Target, a DUF1284 domain-containing protein from Clostridium: MIKLRPHHLLCLQGYEGKGYDEFFTKNMDKIYDALNNDFSILFQLQTHNDSICECCPNKIDEFNCNSNEKIIAMDNKVLSKFNLKPNGVYNFHHTIEFINSKITYDIFENICGSCEWYDLGICKEKIFKK

Starting binder, an antibody Fv: VH: QVQLQESGPGLVAPSQSLSITCTVSGFPDTAPELNWVRQPPGKGLEWLGMISLSDRKGYNSALKSRLSISKDNSKSQVFLKMNSLHTDDTARYYCARRDITNKEYWGQGTTLTVSS VL: DIVLTQSPASLSASVGETVTITCRASGNINKKLAWYQQKQGKSPQLLVYYSSLLADGVPSRFSGSGSGTQYSLKINSLQPDDFGSYYCQHSYGNLTTFGGGTKLEIK

This is the structural model for those sequences.
Amino acid sequence: MIKLRPHHLLCLQGYEGKGYDEFFTKNMDKIYDALNNDFSILFQLQTHNDSICECCPNKIDEFNCNSNEKIIAMDNKVLSKFNLKPNGVYNFHHTIEFINSKITYDIFENICGSCEWYDLGICKEKIFKK
Amino acid sequence: QVQLQESGPGLVAPSQSLSITCTVSGFPDTAPELNWVRQPPGKGLEWLGMISLSDRKGYNSALKSRLSISKDNSKSQVFLKMNSLHTDDTARYYCARRDITNKEYWGQGTTLTVSS
Amino acid sequence: DIVLTQSPASLSASVGETVTITCRASGNINKKLAWYQQKQGKSPQLLVYYSSLLADGVPSRFSGSGSGTQYSLKINSLQPDDFGSYYCQHSYGNLTTFGGGTKLEIK
Repeated sequence: MIKLRPHHLLCLQGYEGKGYDEFFTKNMDKIYDALNNDFSILFQLQTHNDSICECCPNKIDEFNCNSNEKIIAMDNKVLSKFNLKPNGVYNFHHTIEFINSKITYDIFENICGSCEWYDLGICKEKIFKK
Repeated sequence: QVQLQESGPGLVAPSQSLSITCTVSGFPDTAPELNWVRQPPGKGLEWLGMISLSDRKGYNSALKSRLSISKDNSKSQVFLKMNSLHTDDTARYYCARRDITNKEYWGQGTTLTVSS
Repeated sequence: DIVLTQSPASLSASVGETVTITCRASGNINKKLAWYQQKQGKSPQLLVYYSSLLADGVPSRFSGSGSGTQYSLKINSLQPDDFGSYYCQHSYGNLTTFGGGTKLEIK
């Protein structure tokens, strides 16, 4: 079962095949394709390094990454804003549709405003464009 | 609190069309997916189709040519339409949804009889 | 399209017994299988999803297992309230299918 940390539910929506390096993007492409080819796919919500983090150059160990405090803060905001539970098992597409039905520009900025890619606008465009 | 209620014509002649309405209350905007299921008398469950919050649709491949699912978000209603009815379409028709926490909610169902 | 074949079609058992119901898929469904209970005159209720995960509020005497094409629902220490029909269900993409059902009669 794919494991996803909370803020990745937003970041996946902005993924366009680009990332830190080729090792990261190959893993991300695999996860993205698995999620998008099956509308019934489940994932387990995880508050530490997940399936995406496995190939991330910022990963230190199972529980830590570079900028760990910032990443944990982003996760906690997603959990609280959308009333999601750590370690819960969810349908991926239902969760995305639920998040997108509740998310506003203010909520998005509160969660993602400190992200190093925030100023690119790609995630914002994808989440709020139909 | 959370309720789904099916309503329909009860009795319809063969070759006519069916429209059944599912009215959703308690969480009208948080239902990512709504499913239609029927059960002929004394028989098992048969999935008919689904509609998602984003208007993604799926239909039972054997019935696809006769089925249409639509919704009216302003009234919190989902509609099942079926054309060219047969007596074999006699069944109890349910609407059901699963929320993101994997809780499922089913209506009580409404009976359709297709008879001359 | 995946076809689900349940067995047995009907089953009689006494209160306190343990029973197992099986569901065979026509191809690998990768644990994407749910179990439903339907009591006579009532709407179906979800018991198990993803082969082995219990739905909220379902007693731990119910358990699901299986992978690939072979799946089972086990009911330990049958209670009178367990009487009814049981269905397996598979979903992939936008499509869903049910098994033919198993009727459980309590003696």

Binder residues are labelled heavy or light and numbered sequentially along each chain, not by an antibody scheme. The heavy chain meets a target helix bearing His94, Glu97 and Phe98, and a strand bearing Val89 and Tyr90. The light chain covers target Met1, Leu42 and the loop from Asn37 to Ser40. All structures and outcomes here are model predictions, so experiments might tell a different story.

## Trial 1: Heavy 98, light 92

What is your verdict on heavy arginine 98 to proline with light tyrosine 92 to lysine: a help, a hindrance, or neither?

Result: A large predicted hindrance, so the starting sequence remains the working design.

Light Tyr92 originally rests against target Asp38 and hydrogen-bonds to the Asn37 backbone, while heavy Arg98 only grazes target His94. The mutant cannot be placed reliably. Proline may distort the third heavy loop, but either mutation could be responsible.

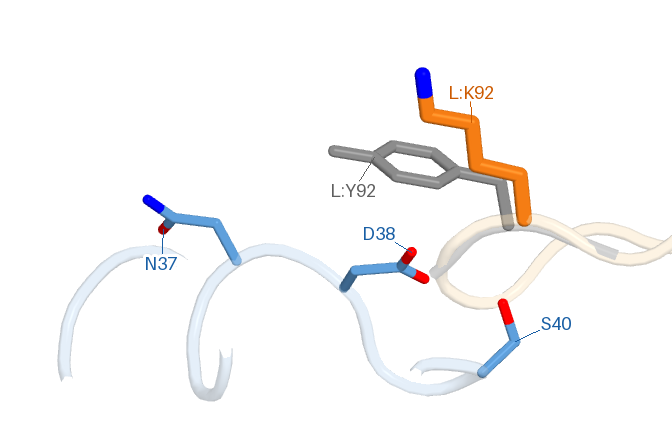
Light tyrosine 92 (gray) to lysine (orange), with target Asn37, Asp38 and Ser40 (blue). Each close-up shows one of several predicted models, with close polar atoms joined by dashes; some don't hold up in repeat predictions, and the text doesn't count them.

## Trial 2: Light 93

What does light glycine 93 to asparagine do to the strength of the complex?

Result: Strengthens it, in the model, and the mutation joins the working design.

Asparagine keeps glycine's backbone hydrogen bond to target Asp38, adds one to Ser40, and also bonds to the Phe39 backbone. This fuller polar pairing with the target loop probably explains the gain.

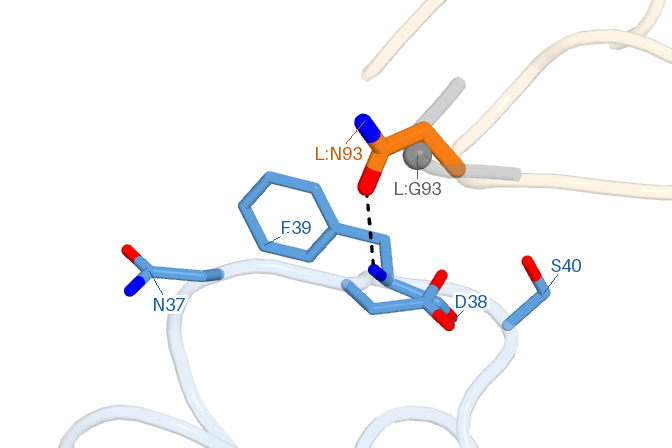
Light glycine 93 to asparagine, beside target Asn37 through Ser40.

## Trial 3: Heavy 101, light 50

After heavy threonine 101 to glycine and light tyrosine 50 to tryptophan, does the antibody bind more or less avidly?

Result: Apparently neither; predicted binding looks unchanged, and neither mutation is kept.

Heavy 101 merely brushes target Tyr90 before and after. At light 50, the larger ring covers the same target residues, Met1 and Leu42, without finding a new partner.

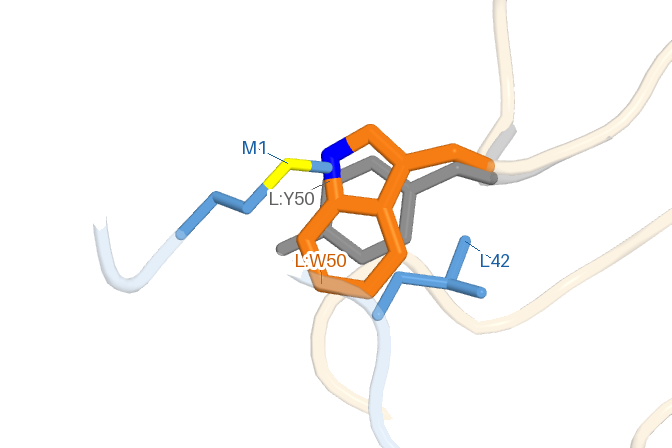
Light tyrosine 50 to tryptophan, with target Met1 and Leu42.

## Trial 4: Heavy 100, light 91

Does heavy isoleucine 100 to methionine with light serine 91 to aspartate reduce binding?

Result: No, it increases predicted binding, and both mutations carry forward.

Heavy Met100 retains isoleucine's contacts with target Tyr90, His94 and Phe98, reaches Thr95, and forms a backbone-to-backbone hydrogen bond with Asn91. Its flexible, unbranched side chain may fit better among these rings. Light Asp91 hydrogen-bonds to target Ser40, which serine hardly touches. The pose also shifts, with heavy Leu53 and Ser54 losing their contacts to target Glu97, so neither mutation can claim sole credit.

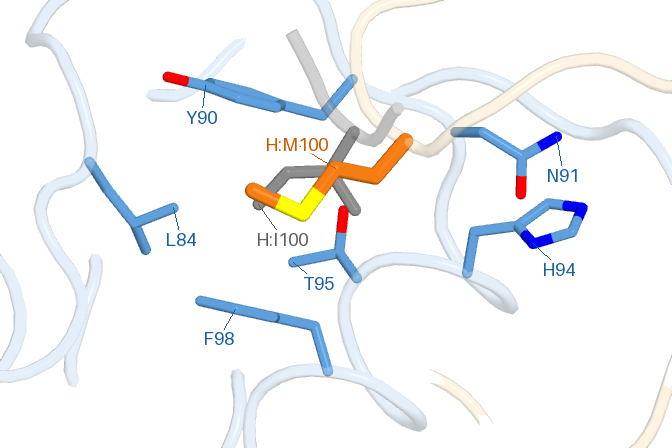
Heavy isoleucine 100 to methionine, among target Tyr90, Asn91, His94, Thr95 and Phe98.

## Trial 5: Heavy 97 and 101

Does heavy arginine 97 to serine with heavy threonine 101 to tyrosine favour binding or disfavour it?

Result: Disfavours it, by prediction, so the working design stands.

Heavy Arg97 hydrogen-bonds to target His94, whereas the much shorter serine makes no lasting contact. Heavy Tyr101 lies against target Tyr90, as threonine already does. The lost bond is a plausible cause, though it is not tested separately.

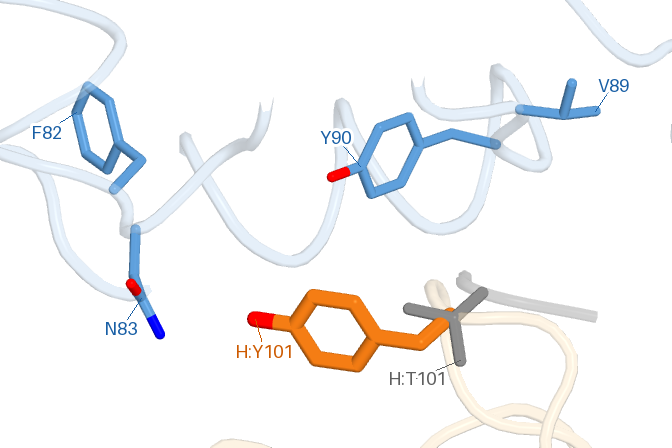
Heavy threonine 101 to tyrosine, near target Val89 and Tyr90.

## Trial 6: Heavy 50, light 91

Is heavy methionine 50 to phenylalanine with light aspartate 91 to valine a help, a hindrance, or neither?

Result: Neither, really, in the model, and the pair is set aside.

Heavy 50 loses its contact with target Phe39, and valine's side chain cannot hydrogen-bond to target Ser40. Meanwhile light Tyr92 and Asn93 regain contacts along target Asn37 and Asp38, which may compensate.

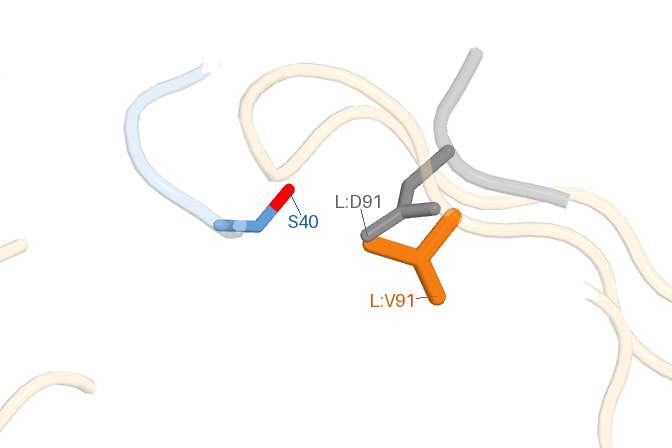
Light aspartate 91 to valine, beside target Ser40.

## Trial 7: Heavy 28, light 91 and 94

What do heavy proline 28 to valine, light aspartate 91 to glutamate and light asparagine 94 to leucine do to the complex?

Result: They are predicted to weaken it, and none is kept.

Light Leu94 still touches target Phe39 but lacks the amide that bonds to the Asn37 and Phe39 backbone. Light Glu91 meets target Ser40 without aspartate's hydrogen bond, and heavy 28 loses target Phe98. Any of these losses could contribute.

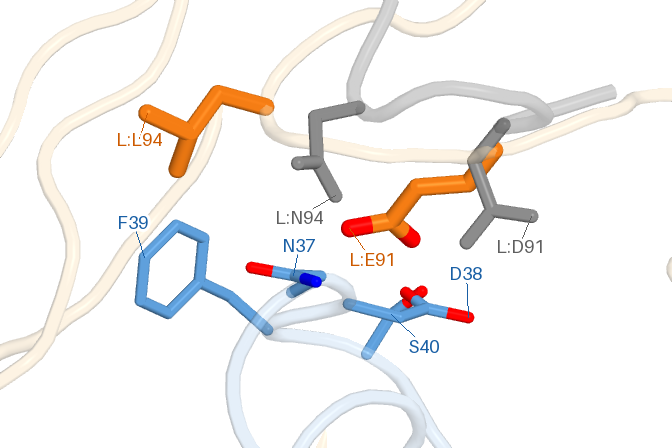
Light asparagine 94 to leucine and light aspartate 91 to glutamate, with target Asn37 through Ser40.

## Trial 8: Heavy 33 and 101

After heavy glutamate 33 to aspartate and heavy threonine 101 to proline, is binding more or less avid?

Result: Far less avid, the model suggests, so both are dropped.

Heavy Glu33 hydrogen-bonds to target His94. The shorter aspartate loses that bond and sits near target Glu97, where like charges probably repel. Heavy Pro101 adds target Leu42 and Asn91 to the Tyr90 contact, but the pose shifts, and proline's rigidity may share the blame.

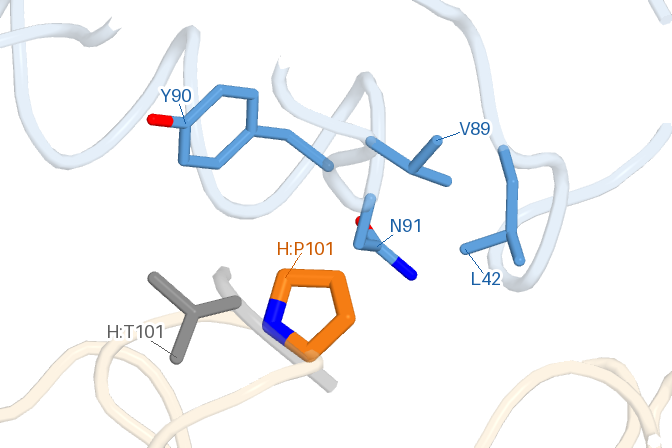
Heavy threonine 101 to proline, with target Leu42, Tyr90 and Asn91.

## Trial 9: Heavy 30 and 98, light 50

Do heavy threonine 30 to serine, heavy arginine 98 to aspartate and light tyrosine 50 to methionine reduce binding?

Result: Yes, predicted binding falls sharply, and the working design stays.

Beforehand, heavy Thr30 skims target Glu97, the heavy Arg98 backbone bonds to target His94, and light Tyr50 covers target Met1 and Leu42. Afterwards no dependable pose emerges. As in trial 1, heavy Arg98 is replaced, suggesting that it supports its loop's shape, although neither trial isolates it.

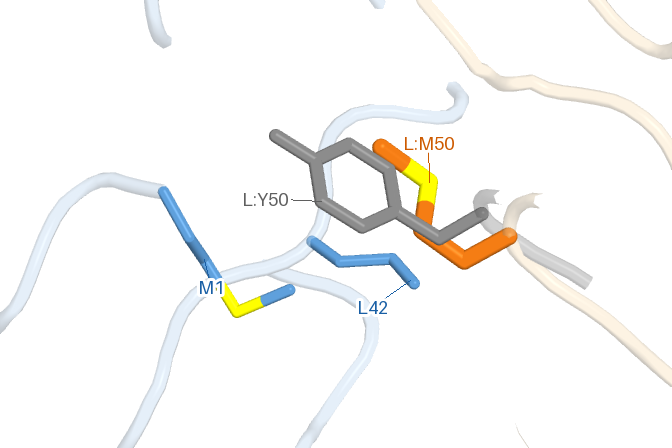
Light tyrosine 50 to methionine, with target Met1 and Leu42.

## Trial 10: Heavy 32

Does heavy proline 32 to alanine favour binding or disfavour it?

Result: Neither, it seems from the model, so proline stays.

Proline has no persistent contact here, and alanine only grazes target His94 and Glu97. Neighbouring heavy Ala31 settles against those residues, but heavy Met50 and Ser52 leave target Phe39, perhaps an even trade.

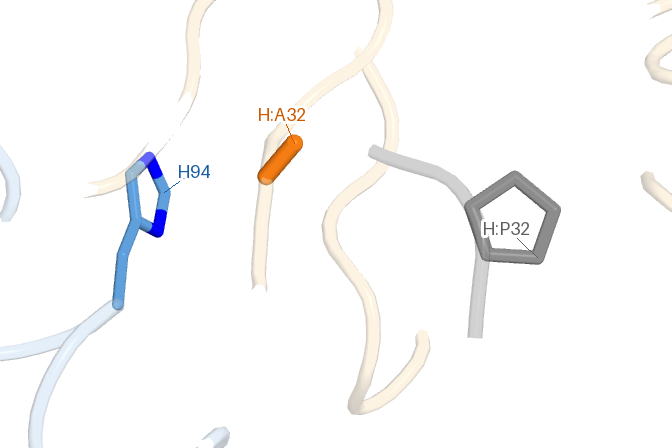
Heavy proline 32 to alanine near target His94, with the old binder laid onto the new pose.

## Trial 11: Heavy 29, light 94

How would you judge heavy aspartate 29 to serine with light asparagine 94 to isoleucine: a help, a hindrance, or neither?

Result: A severe predicted hindrance, and both are discarded.

Heavy 29 loses its contact with target Glu97, and heavy Arg97 loses its bond to target His94. Light Ile94, like leucine earlier, touches target Phe39 but forfeits the hydrogen bonds to the target backbone. That recurrence suggests the amide matters, though other mutations accompany both replacements.

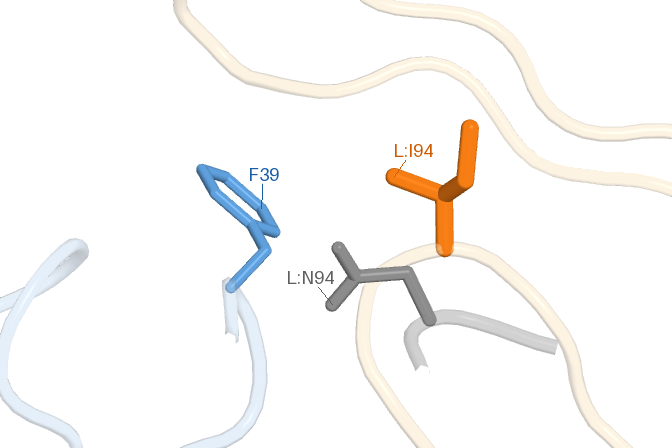
Light asparagine 94 to isoleucine near target Phe39, with the old binder laid onto the new pose.

## Trial 12: Light 32

What does light lysine 32 to glutamine do to the strength of the complex?

Result: Nothing notable is predicted, and the working design is unchanged.

Lysine forms a salt bridge with target Asp38 and a hydrogen bond to Ser40; glutamine simply hydrogen-bonds to Asp38. The positive charge appears dispensable, although a salt bridge gained between heavy Asp29 and target Lys102 may mask a cost.

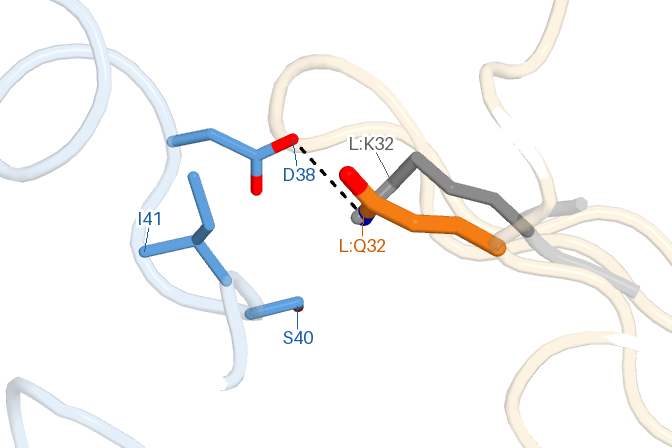
Light lysine 32 to glutamine, with target Asp38, Ser40 and Ile41.

## Trial 13: Light 50

After light tyrosine 50 to tryptophan alone, does the antibody bind more or less avidly?

Result: Apparently neither; computed binding is about the same, so tyrosine stays.

Either ring lies against target Met1 and Leu42, echoing trial 3. Tyrosine seems large enough for this nonpolar patch.

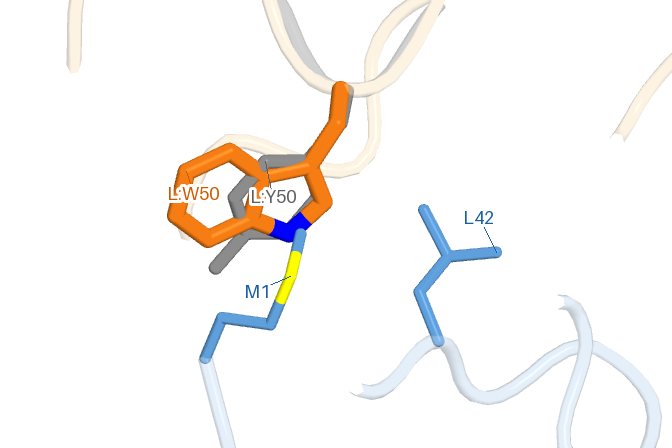
Light tyrosine 50 to tryptophan, beside target Met1 and Leu42.

## Trial 14: Heavy 56

Does heavy arginine 56 to leucine reduce binding?

Result: No, predicted binding holds, though the mutation is not adopted.

Leucine gives up arginine's hydrogen bond to the target Asn36 backbone but still leans on Phe39. Nonpolar contact with that ring may be all this position needs.

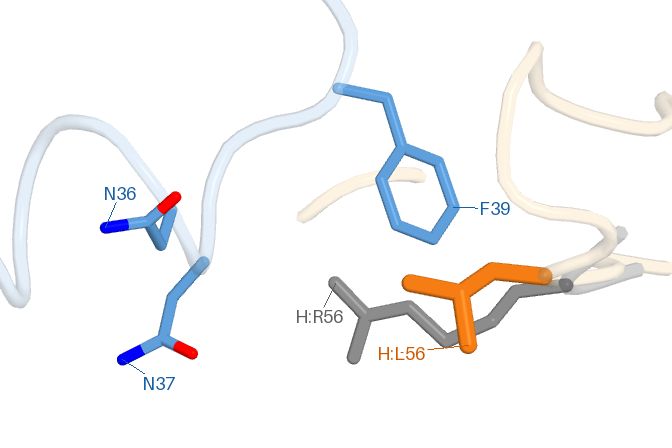
Heavy arginine 56 to leucine, with target Asn36, Asn37 and Phe39.

## Trial 15: Heavy 32, light 32 and 92

Do heavy proline 32 to alanine, light lysine 32 to glutamine and light tyrosine 92 to phenylalanine favour binding or disfavour it?

Result: They favour it, by prediction, and all three enter the working design.

Much as in the separate trials, heavy Ala32 skims target His94, heavy Ala31 settles onto the helix, and light Gln32 replaces the salt bridge to target Asp38 with a hydrogen bond. Light Phe92 just brushes target Asp38, where tyrosine has no stable contact. Since the first two mutations are neutral alone, the gain may come from phenylalanine or from the combination; the contacts do not settle which.

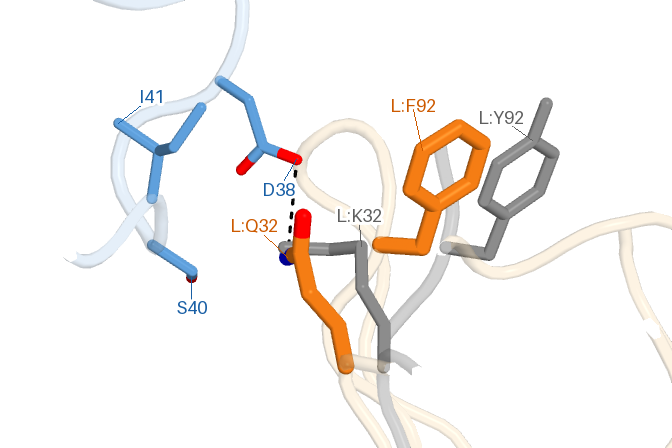
Light lysine 32 to glutamine and light tyrosine 92 to phenylalanine, with target Asp38, Ser40 and Ile41.

## Trial 16: Heavy 53

Your verdict on heavy leucine 53 to phenylalanine: a help, a hindrance, or neither?

Result: Neither, really, as modelled, so leucine stays.

Phenylalanine keeps leucine's contact with target Glu97 and also reaches Ser101. Both are polar, so they may offer a larger nonpolar ring little reward.

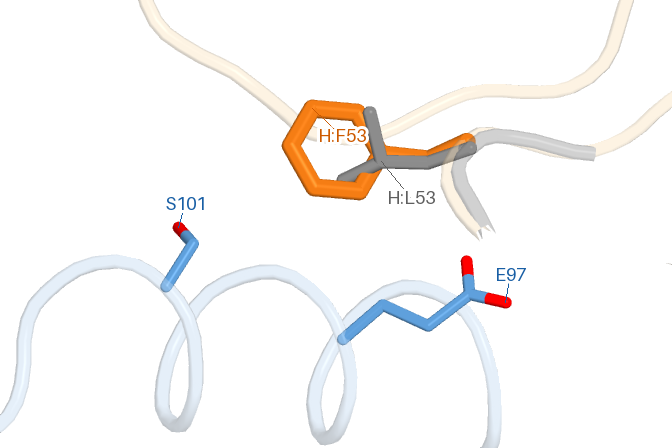
Heavy leucine 53 to phenylalanine, with target Glu97 and Ser101.

## What the target wants

The best design overall: VH: QVQLQESGPGLVAPSQSLSITCTVSGFPDTAAELNWVRQPPGKGLEWLGMISLSDRKGYNSALKSRLSISKDNSKSQVFLKMNSLHTDDTARYYCARRDMTNKEYWGQGTTLTVSS VL: DIVLTQSPASLSASVGETVTITCRASGNINKQLAWYQQKQGKSPQLLVYYSSLLADGVPSRFSGSGSGTQYSLKINSLQPDDFGSYYCQHDFNNLTTFGGGTKLEIK

It carries heavy Ala32 and Met100 with light Gln32, Asp91, Phe92 and Asn93. Its interface is confidently modelled, and it is predicted to bind far better than the start.

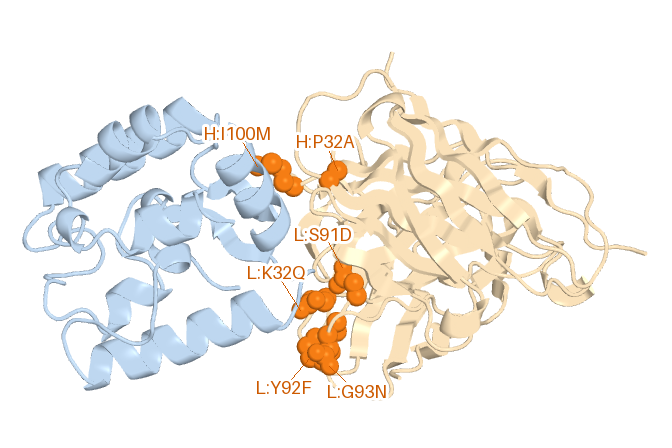
The final complex, with the target pale blue, the binder pale orange and the mutated side chains as orange spheres.

Along the target loop from Asn37 to Ser40, the predictions favour hydrogen bonding. Light Asn93 is the only gain isolated by a single mutation, and light Asn94 offers an amide to the target backbone. Charge seems less important there, since light 32 accepts glutamine and light 91 accepts valine in a paired change.

At the target helix and strand, they favour a design with flexible, nonpolar heavy Met100 among target Tyr90, His94 and Phe98. Polar partners surround it: heavy Glu33 for target His94, heavy Ser52 and Ser54 for target Glu97, and heavy Asp29 for target Lys102. An aromatic ring at light 50 covers target Met1 and Leu42, but extra bulk there or at heavy 53 brings no predicted gain.

The predictions argue against nonpolar replacements for light Asn94, shortening heavy Glu33, and replacing heavy Arg97 or Arg98, though each warning rests on mutations made in combination.